# Side-chain swaps in an antibody Fv against a bacterial CBS domain-containing protein

## The starting interface

The starting design is an antibody Fv modelled against a bacterial CBS domain-containing protein, with both VH and VL touching the target. All structures and outcomes here come from computed predictions rather than measurement.

Target: MPEPEQVTRVKDVMRKDVVTIDGTATIIDALHLMTENSIKSLVITPHSETDAYGIVTFTDIAKKIVASDERIEMLNVFDIMTKPCIAVRGNLNIRYAVKLLTDLNISRAIVVDGDILKGIVSLSDIIKMLTKGIK

Starting design: VH: EVQLVESGGGLVQPGGSLRLSCAASGYSVSDRHTHWVRQAPGKGLEWIGGIYPPEGEIIFSPKFKGRFTISADTSKNTAYLQMNSLRAEDTAVYYCARVGYGAELDYWGQGTLVTVSS VL: DIQMTQSPSSLSASVGDRVTITCRASSSDERLVIHWYQQKPGKAPKLLIYSTRLLQSGVPSRFSGSRSGTDFTLTISSLQPEDFATYYCQQSDDYYTFGQGTKVEIK

The two are predicted to dock like this:
Amino acid sequence: MPEPEQVTRVKDVMRKDVVTIDGTATIIDALHLMTENSIKSLVITPHSETDAYGIVTFTDIAKKIVASDERIEMLNVFDIMTKPCIAVRGNLNIRYAVKLLTDLNISRAIVVDGDILKGIVSLSDIIKMLTKGIK
Amino acid sequence: EVQLVESGGGLVQPGGSLRLSCAASGYSVSDRHTHWVRQAPGKGLEWIGGIYPPEGEIIFSPKFKGRFTISADTSKNTAYLQMNSLRAEDTAVYYCARVGYGAELDYWGQGTLVTVSS
Amino acid sequence: DIQMTQSPSSLSASVGDRVTITCRASSSDERLVIHWYQQKPGKAPKLLIYSTRLLQSGVPSRFSGSRSGTDFTLTISSLQPEDFATYYCQQSDDYYTFGQGTKVEIK
């Protein structure tokens, strides 16, 4: 059977420069980490082998500040994060990654190799890859 | 507390074989990747390969594929490095390490010395 | 596979000095990350920094990591007596490769 020569996989478009934080960290700590690293999202690593990955974005924090009567200095990452976050494998065809993201109405998923966090893939990253060949 | 302990090193003649063990405690090897790294006397670190037991997935540095194999026994919470056709240049301290969620080697064993000499 | 070229191979420094060690990646992939390890004679390596700039638990804040282009840097802001050791960088993309090591010695 001939090899599919044009299969673009999640690992080909994903971001590998993922920054992590513990869920017990304060939101102030999270904002500092985002600012120091010029990034707008953080992945929360599992607390134990029976736990799941989480994700928190600058947008999530901003929404909480605007929409909540809670003071930001009193909040921890676990108060705002999305957990579980959706995970895919690096070898997944991006066609199915797009379908998964759109069907679930989410913009991004983490990429894992077993327990190892390999990256984050987003709809915008996939679109950017697909449009590079159009010019 | 997470610990890894290598064992099975020793003196072996060229052409011989040796099986190293990496006994883990404080976590399950069936949940994590385990890798092997060696260091010849006075030299730097050299990555050998690793295993993710749930999928039986094994990755090797191209240099070592063919002579070395990696396995795990999850019932004993232990990973193994099988070394065959040993040569003098395989003399080194052999480490096993757990792979962290960011692909770093976050916990290392103390190492076991393998000496290949006639 | 990605090669990591570490420099210098050794350096001499005094307690209190600022020390900088560089690893250059053979890949220009801006998404590449690396990890830094400290090794003292007769001991196993110890993780210091992972994912280019994140401090491992229990590592003093005088250690930091950064990146500029293909050059990754480990900095010790004020060298302490316990910091005399050999330091290795390592990338973990498809295959793991280590830099050649940098030995930090007392002047």

Numbering is sequential along each chain and follows no antibody scheme.

VH faces the target stretch from Asp113 to Leu117. VH Arg32 forms a salt bridge with target Asp115, VH His33 and Tyr52 lie against the same stretch, and VH Tyr101 reaches across to target Thr45 and Pro46. VL covers the region around target Lys16, which pairs with VL Asp29 and Asp93. Each trial modifies the running best and is compared with it.

## CDR-H1 beside target Glu49

The first trial, VH D31Y, replaces an aspartate that rests against target Glu49, placing two negative charges close together. The swap boosts predicted affinity and is carried forward. Tyrosine keeps the Glu49 contact, probably benefiting from the loss of repulsion. Elsewhere, VL Arg31 gains contacts with target Asp12 and Val13, while VL Arg53 loses a hydrogen bond to target Asn37.

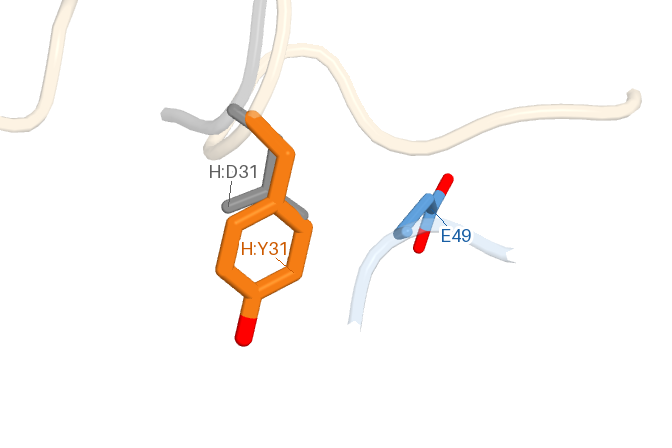
VH D31Y beside target Glu49, with the old side chain in gray, the new one in orange and the target in blue. Throughout, dashed lines are the polar contacts of just the one model drawn; the text follows the consensus of the predictions, so the two can differ.

## CDR-H3 and CDR-H2

VH V99E + G102M changes a valine lying against target Ile116 and a glycine that grazes target Leu117. What the pair produces is much weaker predicted binding, and it is dropped. No reliable pose emerges, so the new contacts are unknown. A negative charge beside hydrophobic Ile116 and two target aspartates is a plausible cause, but the methionine may also contribute.

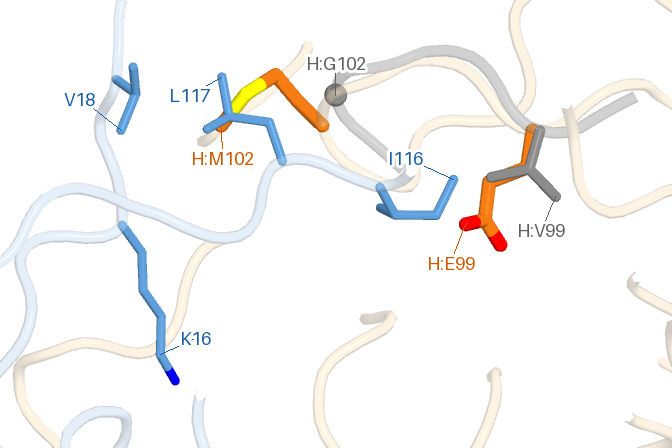
VH V99E + G102M with target Lys16, Val18, Ile116 and Leu117.

VH Y101Q replaces a tyrosine that contacts target Thr45, Pro46, Tyr53 and Asp115 and shares a backbone-to-backbone hydrogen bond with target Leu117. Once glutamine is introduced, the modelled interaction weakens sharply, so tyrosine stays. The binder again cannot be placed with confidence. Glutamine could in principle make the same backbone bond, which suggests that the broad aromatic surface is what matters.

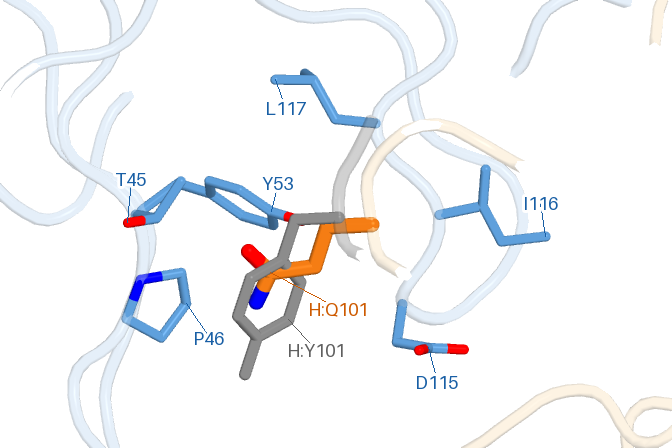
VH Y101Q with target Thr45, Pro46, Tyr53 and Asp115 to Leu117.

VH P54K + G102L alters a CDR-H2 proline with no persistent target contact and the glycine next to target Leu117. The pair raises computed affinity, and both swaps enter the running best. VH Leu102 settles against target Thr20 and Leu117, whereas VH Lys54 finds no stable partner. VH His33 also gains contact with target Gly114, and VL Asp93 packs against target Lys16. Leucine probably fills space that glycine leaves empty, although neither swap is tested alone.

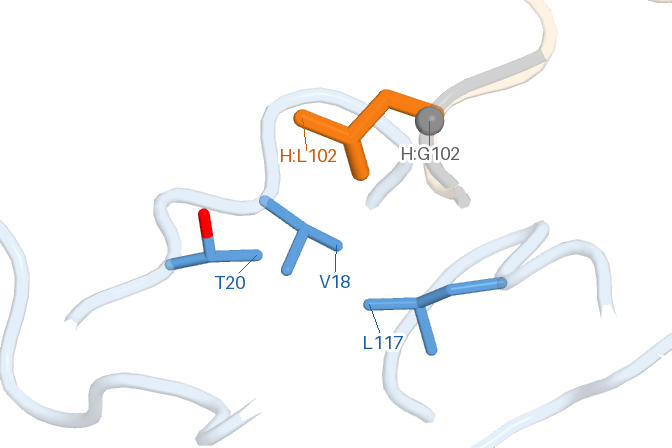
VH G102L with target Val18, Thr20 and Leu117.

## CDR-L2 near target Asn37

VL R53G removes an arginine side chain that now only brushes target Asn37. What it produces is essentially unaltered predicted binding, and the running best keeps arginine. Glycine makes no lasting contact, so this peripheral side chain appears to contribute little.

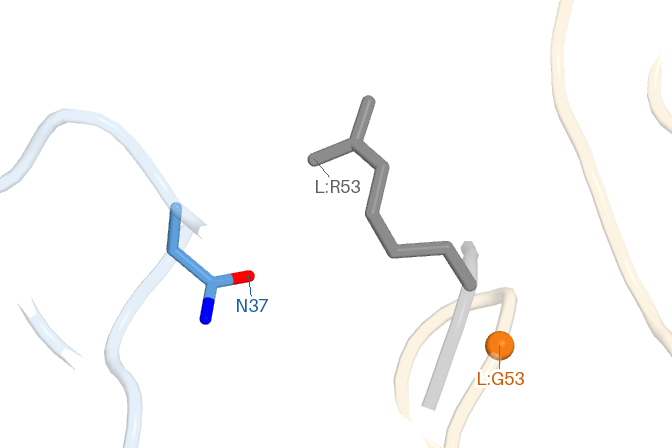
VL R53G beside target Asn37.

## The VH loops around target Asp115

VH Y31H + R32Q changes the tyrosine against target Glu49 and the arginine paired with target Asp115. Once both swaps are introduced, the computed interaction weakens greatly, and neither is kept. Histidine still touches Glu49 and glutamine still touches Asp115, but the salt bridge is gone. Losing that charge pair is the likelier cause, though a cost from histidine cannot be excluded.

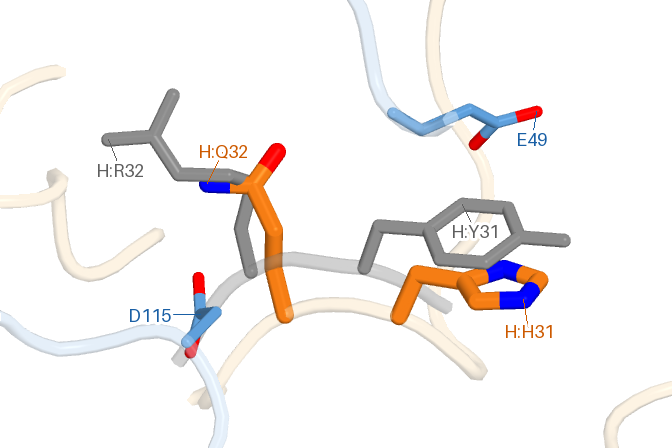
VH Y31H + R32Q with target Glu49 and Asp115.

VH Y52H replaces the CDR-H2 ring that covers target Gly114 and Asp115. The swap severely compromises predicted affinity and is discarded. Histidine only skims Asp115, and VH His33 loses its packing against target Asp113 and Gly114 along with its backbone hydrogen bond to Asp115. VH Glu55 picks up contacts with Gly114 and Asp115, apparently without compensating. The larger ring may both cover this target loop and keep CDR-H1 seated on it.

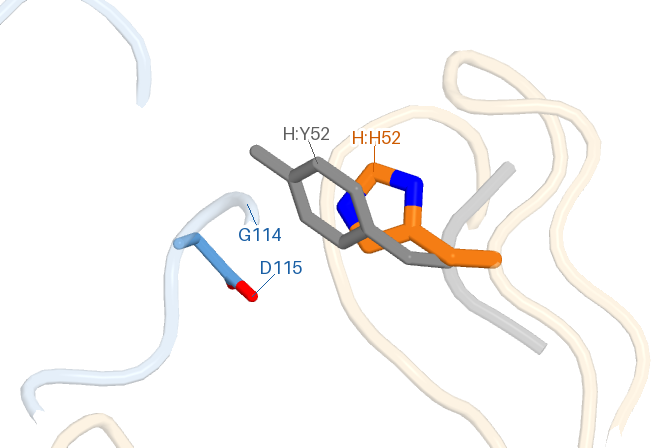
VH Y52H with target Gly114 and Asp115.

VH H33R changes a histidine that lies against target Asp113, Gly114 and Ile116 and hydrogen-bonds to target Asp115. The result is tighter predicted binding, and arginine joins the running best. It forms salt bridges with both aspartates, hydrogen-bonds to the Asp113 backbone and retains the Ile116 contact. A long, positive side chain seems to suit this acidic pair well enough to outweigh looser contact between VH Val99 and Ile116 and a lost hydrogen bond from VL Ser92 to target Lys118.

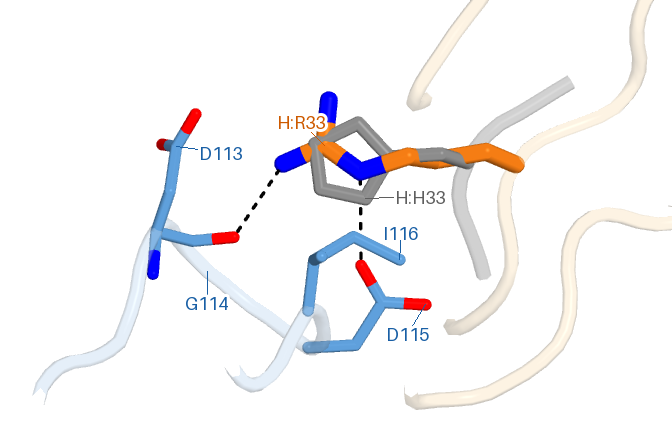
VH H33R with target Asp113, Gly114, Asp115 and Ile116.

VH V99H enlarges a CDR-H3 residue that is now in only marginal contact with target Asp115 and Ile116. Once histidine is introduced, the modelled interaction weakens, and valine is retained. Histidine packs against both residues and hydrogen-bonds to Asp115. However, VH Arg33 trades its salt bridge and hydrogen bond with target Asp113 for a backbone bond to Asp115, and VH Arg32 loses contact with target Glu49. The added bulk probably gains its contacts at the expense of a neighbour's more valuable ones.

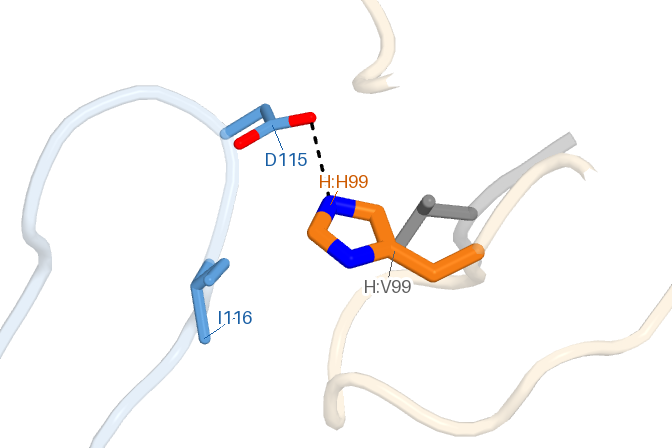
VH V99H with target Asp115 and Ile116.

## The target segment from Lys11 to Thr20

VL R31L replaces a CDR-L1 arginine that hydrogen-bonds to the backbone of target Lys11 and Met14 and lies against target Asp12 and the similarly charged Lys16. The swap cuts predicted affinity steeply and is not kept. Leucine retains only the Lys16 contact. Its side chain cannot donate hydrogen bonds, and their loss seems to outweigh any relief from charge repulsion.

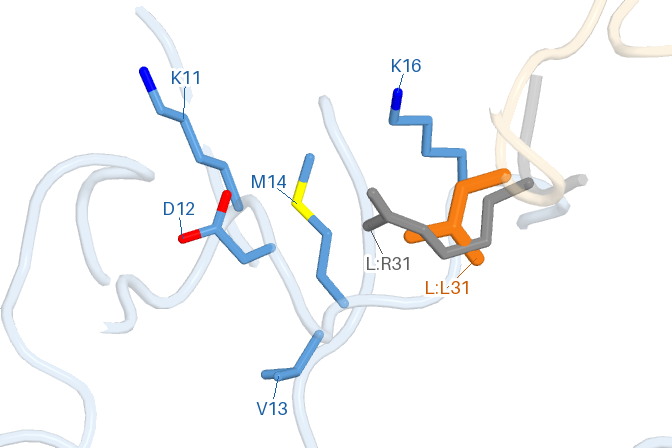
VL R31L with target Lys11 to Met14 and Lys16.

VL Y50T + L54M changes a framework tyrosine that grazes target Thr20 and a CDR-L2 leucine resting on target Val19. What the pair produces is tighter computed binding, and both are carried forward. Threonine makes no sustained contact, while methionine reaches target Val18 as well as Val19. Its longer, flexible side chain may fit this hydrophobic patch better, but removing the tyrosine could also help.

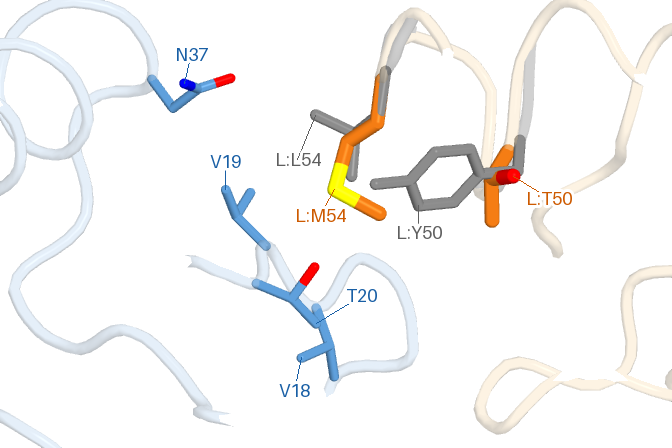
VL Y50T + L54M with target Val18, Val19, Thr20 and Asn37.

VH L102Y + VL R31Y replaces the leucine against target Thr20 and Leu117 and the arginine now bonded to the backbone of target Lys11, Asp12 and Met14. With both tyrosines in place, the predicted interaction weakens markedly, and the running best stands. VH Tyr102 preserves the packing and adds a hydrogen bond to Thr20, although VH Tyr101 loses contact with target Asp115. VL Tyr31 touches target Arg15 and Lys16 but makes none of the backbone bonds. The earlier VL R31L result points to the missing arginine, leaving the effect of VH L102Y unresolved.

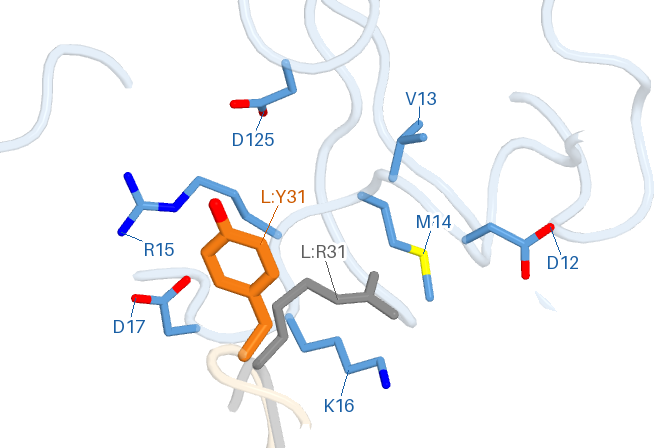
VL R31Y with target Asp12 to Asp17 and Asp125.

## CDR-H1 at position 30

VH S30L changes a serine that has no consistent contact with the target. The swap leaves predicted affinity about the same and is not adopted. Leucine does not engage the target either, presumably because the position is too distant for extra hydrophobic surface to matter.

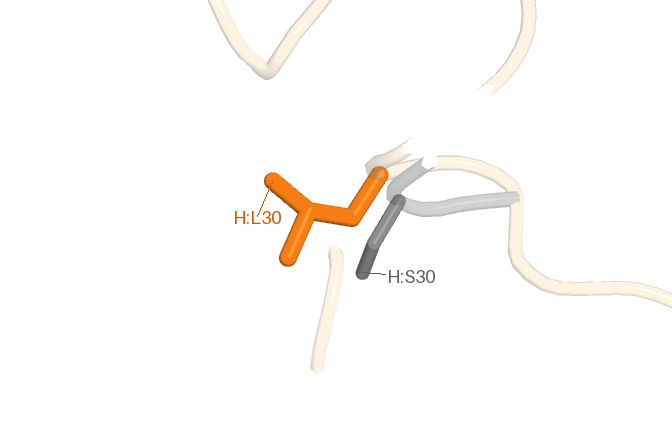
VH S30L, with no target residue near enough to be drawn.

## CDR-L1 and CDR-L3 around target Lys16

VL R31G + D93L replaces the arginine bonded to the target backbone and an aspartate that forms a salt bridge with target Lys16. What the pair produces is far weaker modelled binding, and it is rejected. Glycine scarcely reaches Lys16, leucine holds no contact, and the binder shifts on the target. Losing two polar attachments probably loosens VL, though the share due to D93L is unknown.

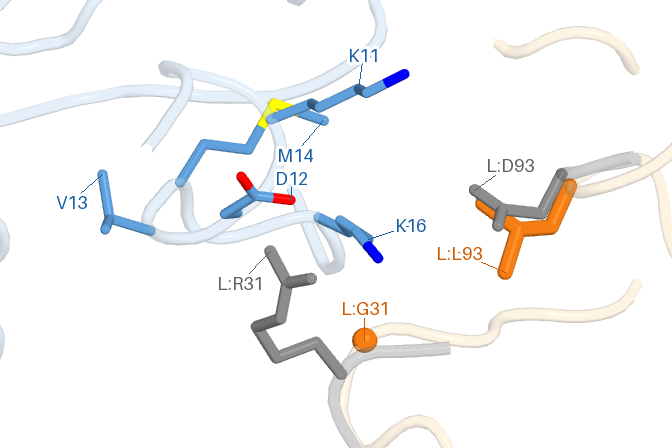
VL R31G + D93L with target Lys11 to Met14 and Lys16.

## The resulting interface

The best design overall carries VH D31Y + H33R + P54K + G102L and VL Y50T + L54M. Its predicted binding is much stronger than that of the starting design, and its interface is modelled with confidence.

Final design: VH: EVQLVESGGGLVQPGGSLRLSCAASGYSVSYRRTHWVRQAPGKGLEWIGGIYPKEGEIIFSPKFKGRFTISADTSKNTAYLQMNSLRAEDTAVYYCARVGYLAELDYWGQGTLVTVSS VL: DIQMTQSPSSLSASVGDRVTITCRASSSDERLVIHWYQQKPGKAPKLLITSTRMLQSGVPSRFSGSRSGTDFTLTISSLQPEDFATYYCQQSDDYYTFGQGTKVEIK

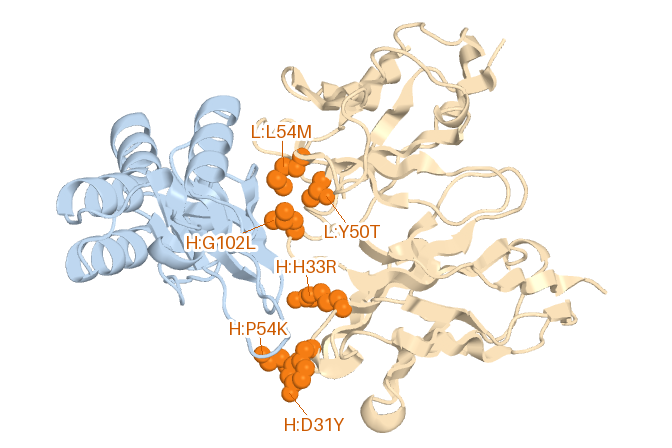
The whole final complex, with the target in pale blue, the binder in pale orange and side chains that differ from the start as orange spheres.

## What this target wants from a binder

The predictions favor positive charge against target Asp113 and Asp115, supplied by arginines at VH 32 and 33, and a neutral tyrosine over aspartate at VH 31 beside target Glu49. They also favor tyrosines at VH 52 and 101, where smaller polar replacements are costly. On VL, they favor Arg31 for its hydrogen bonds to the target backbone, with Asp29 and Asp93 remaining paired with target Lys16. Leucine at VH 102 and methionine at VL 54 appear to add useful hydrophobic packing along target Val18 to Thr20, though each is supported only by a paired swap.

The predictions disfavor removing the VL Arg31 hydrogen bonds, crowding VH Arg33 with a larger residue at VH 99 and, less certainly, placing an acid at VH 99 or neutralizing VH Arg32. The peripheral swaps at VH 30 and VL 53 make little computed difference. Added contacts are favored most when they leave the central salt bridges and aromatic packing in place.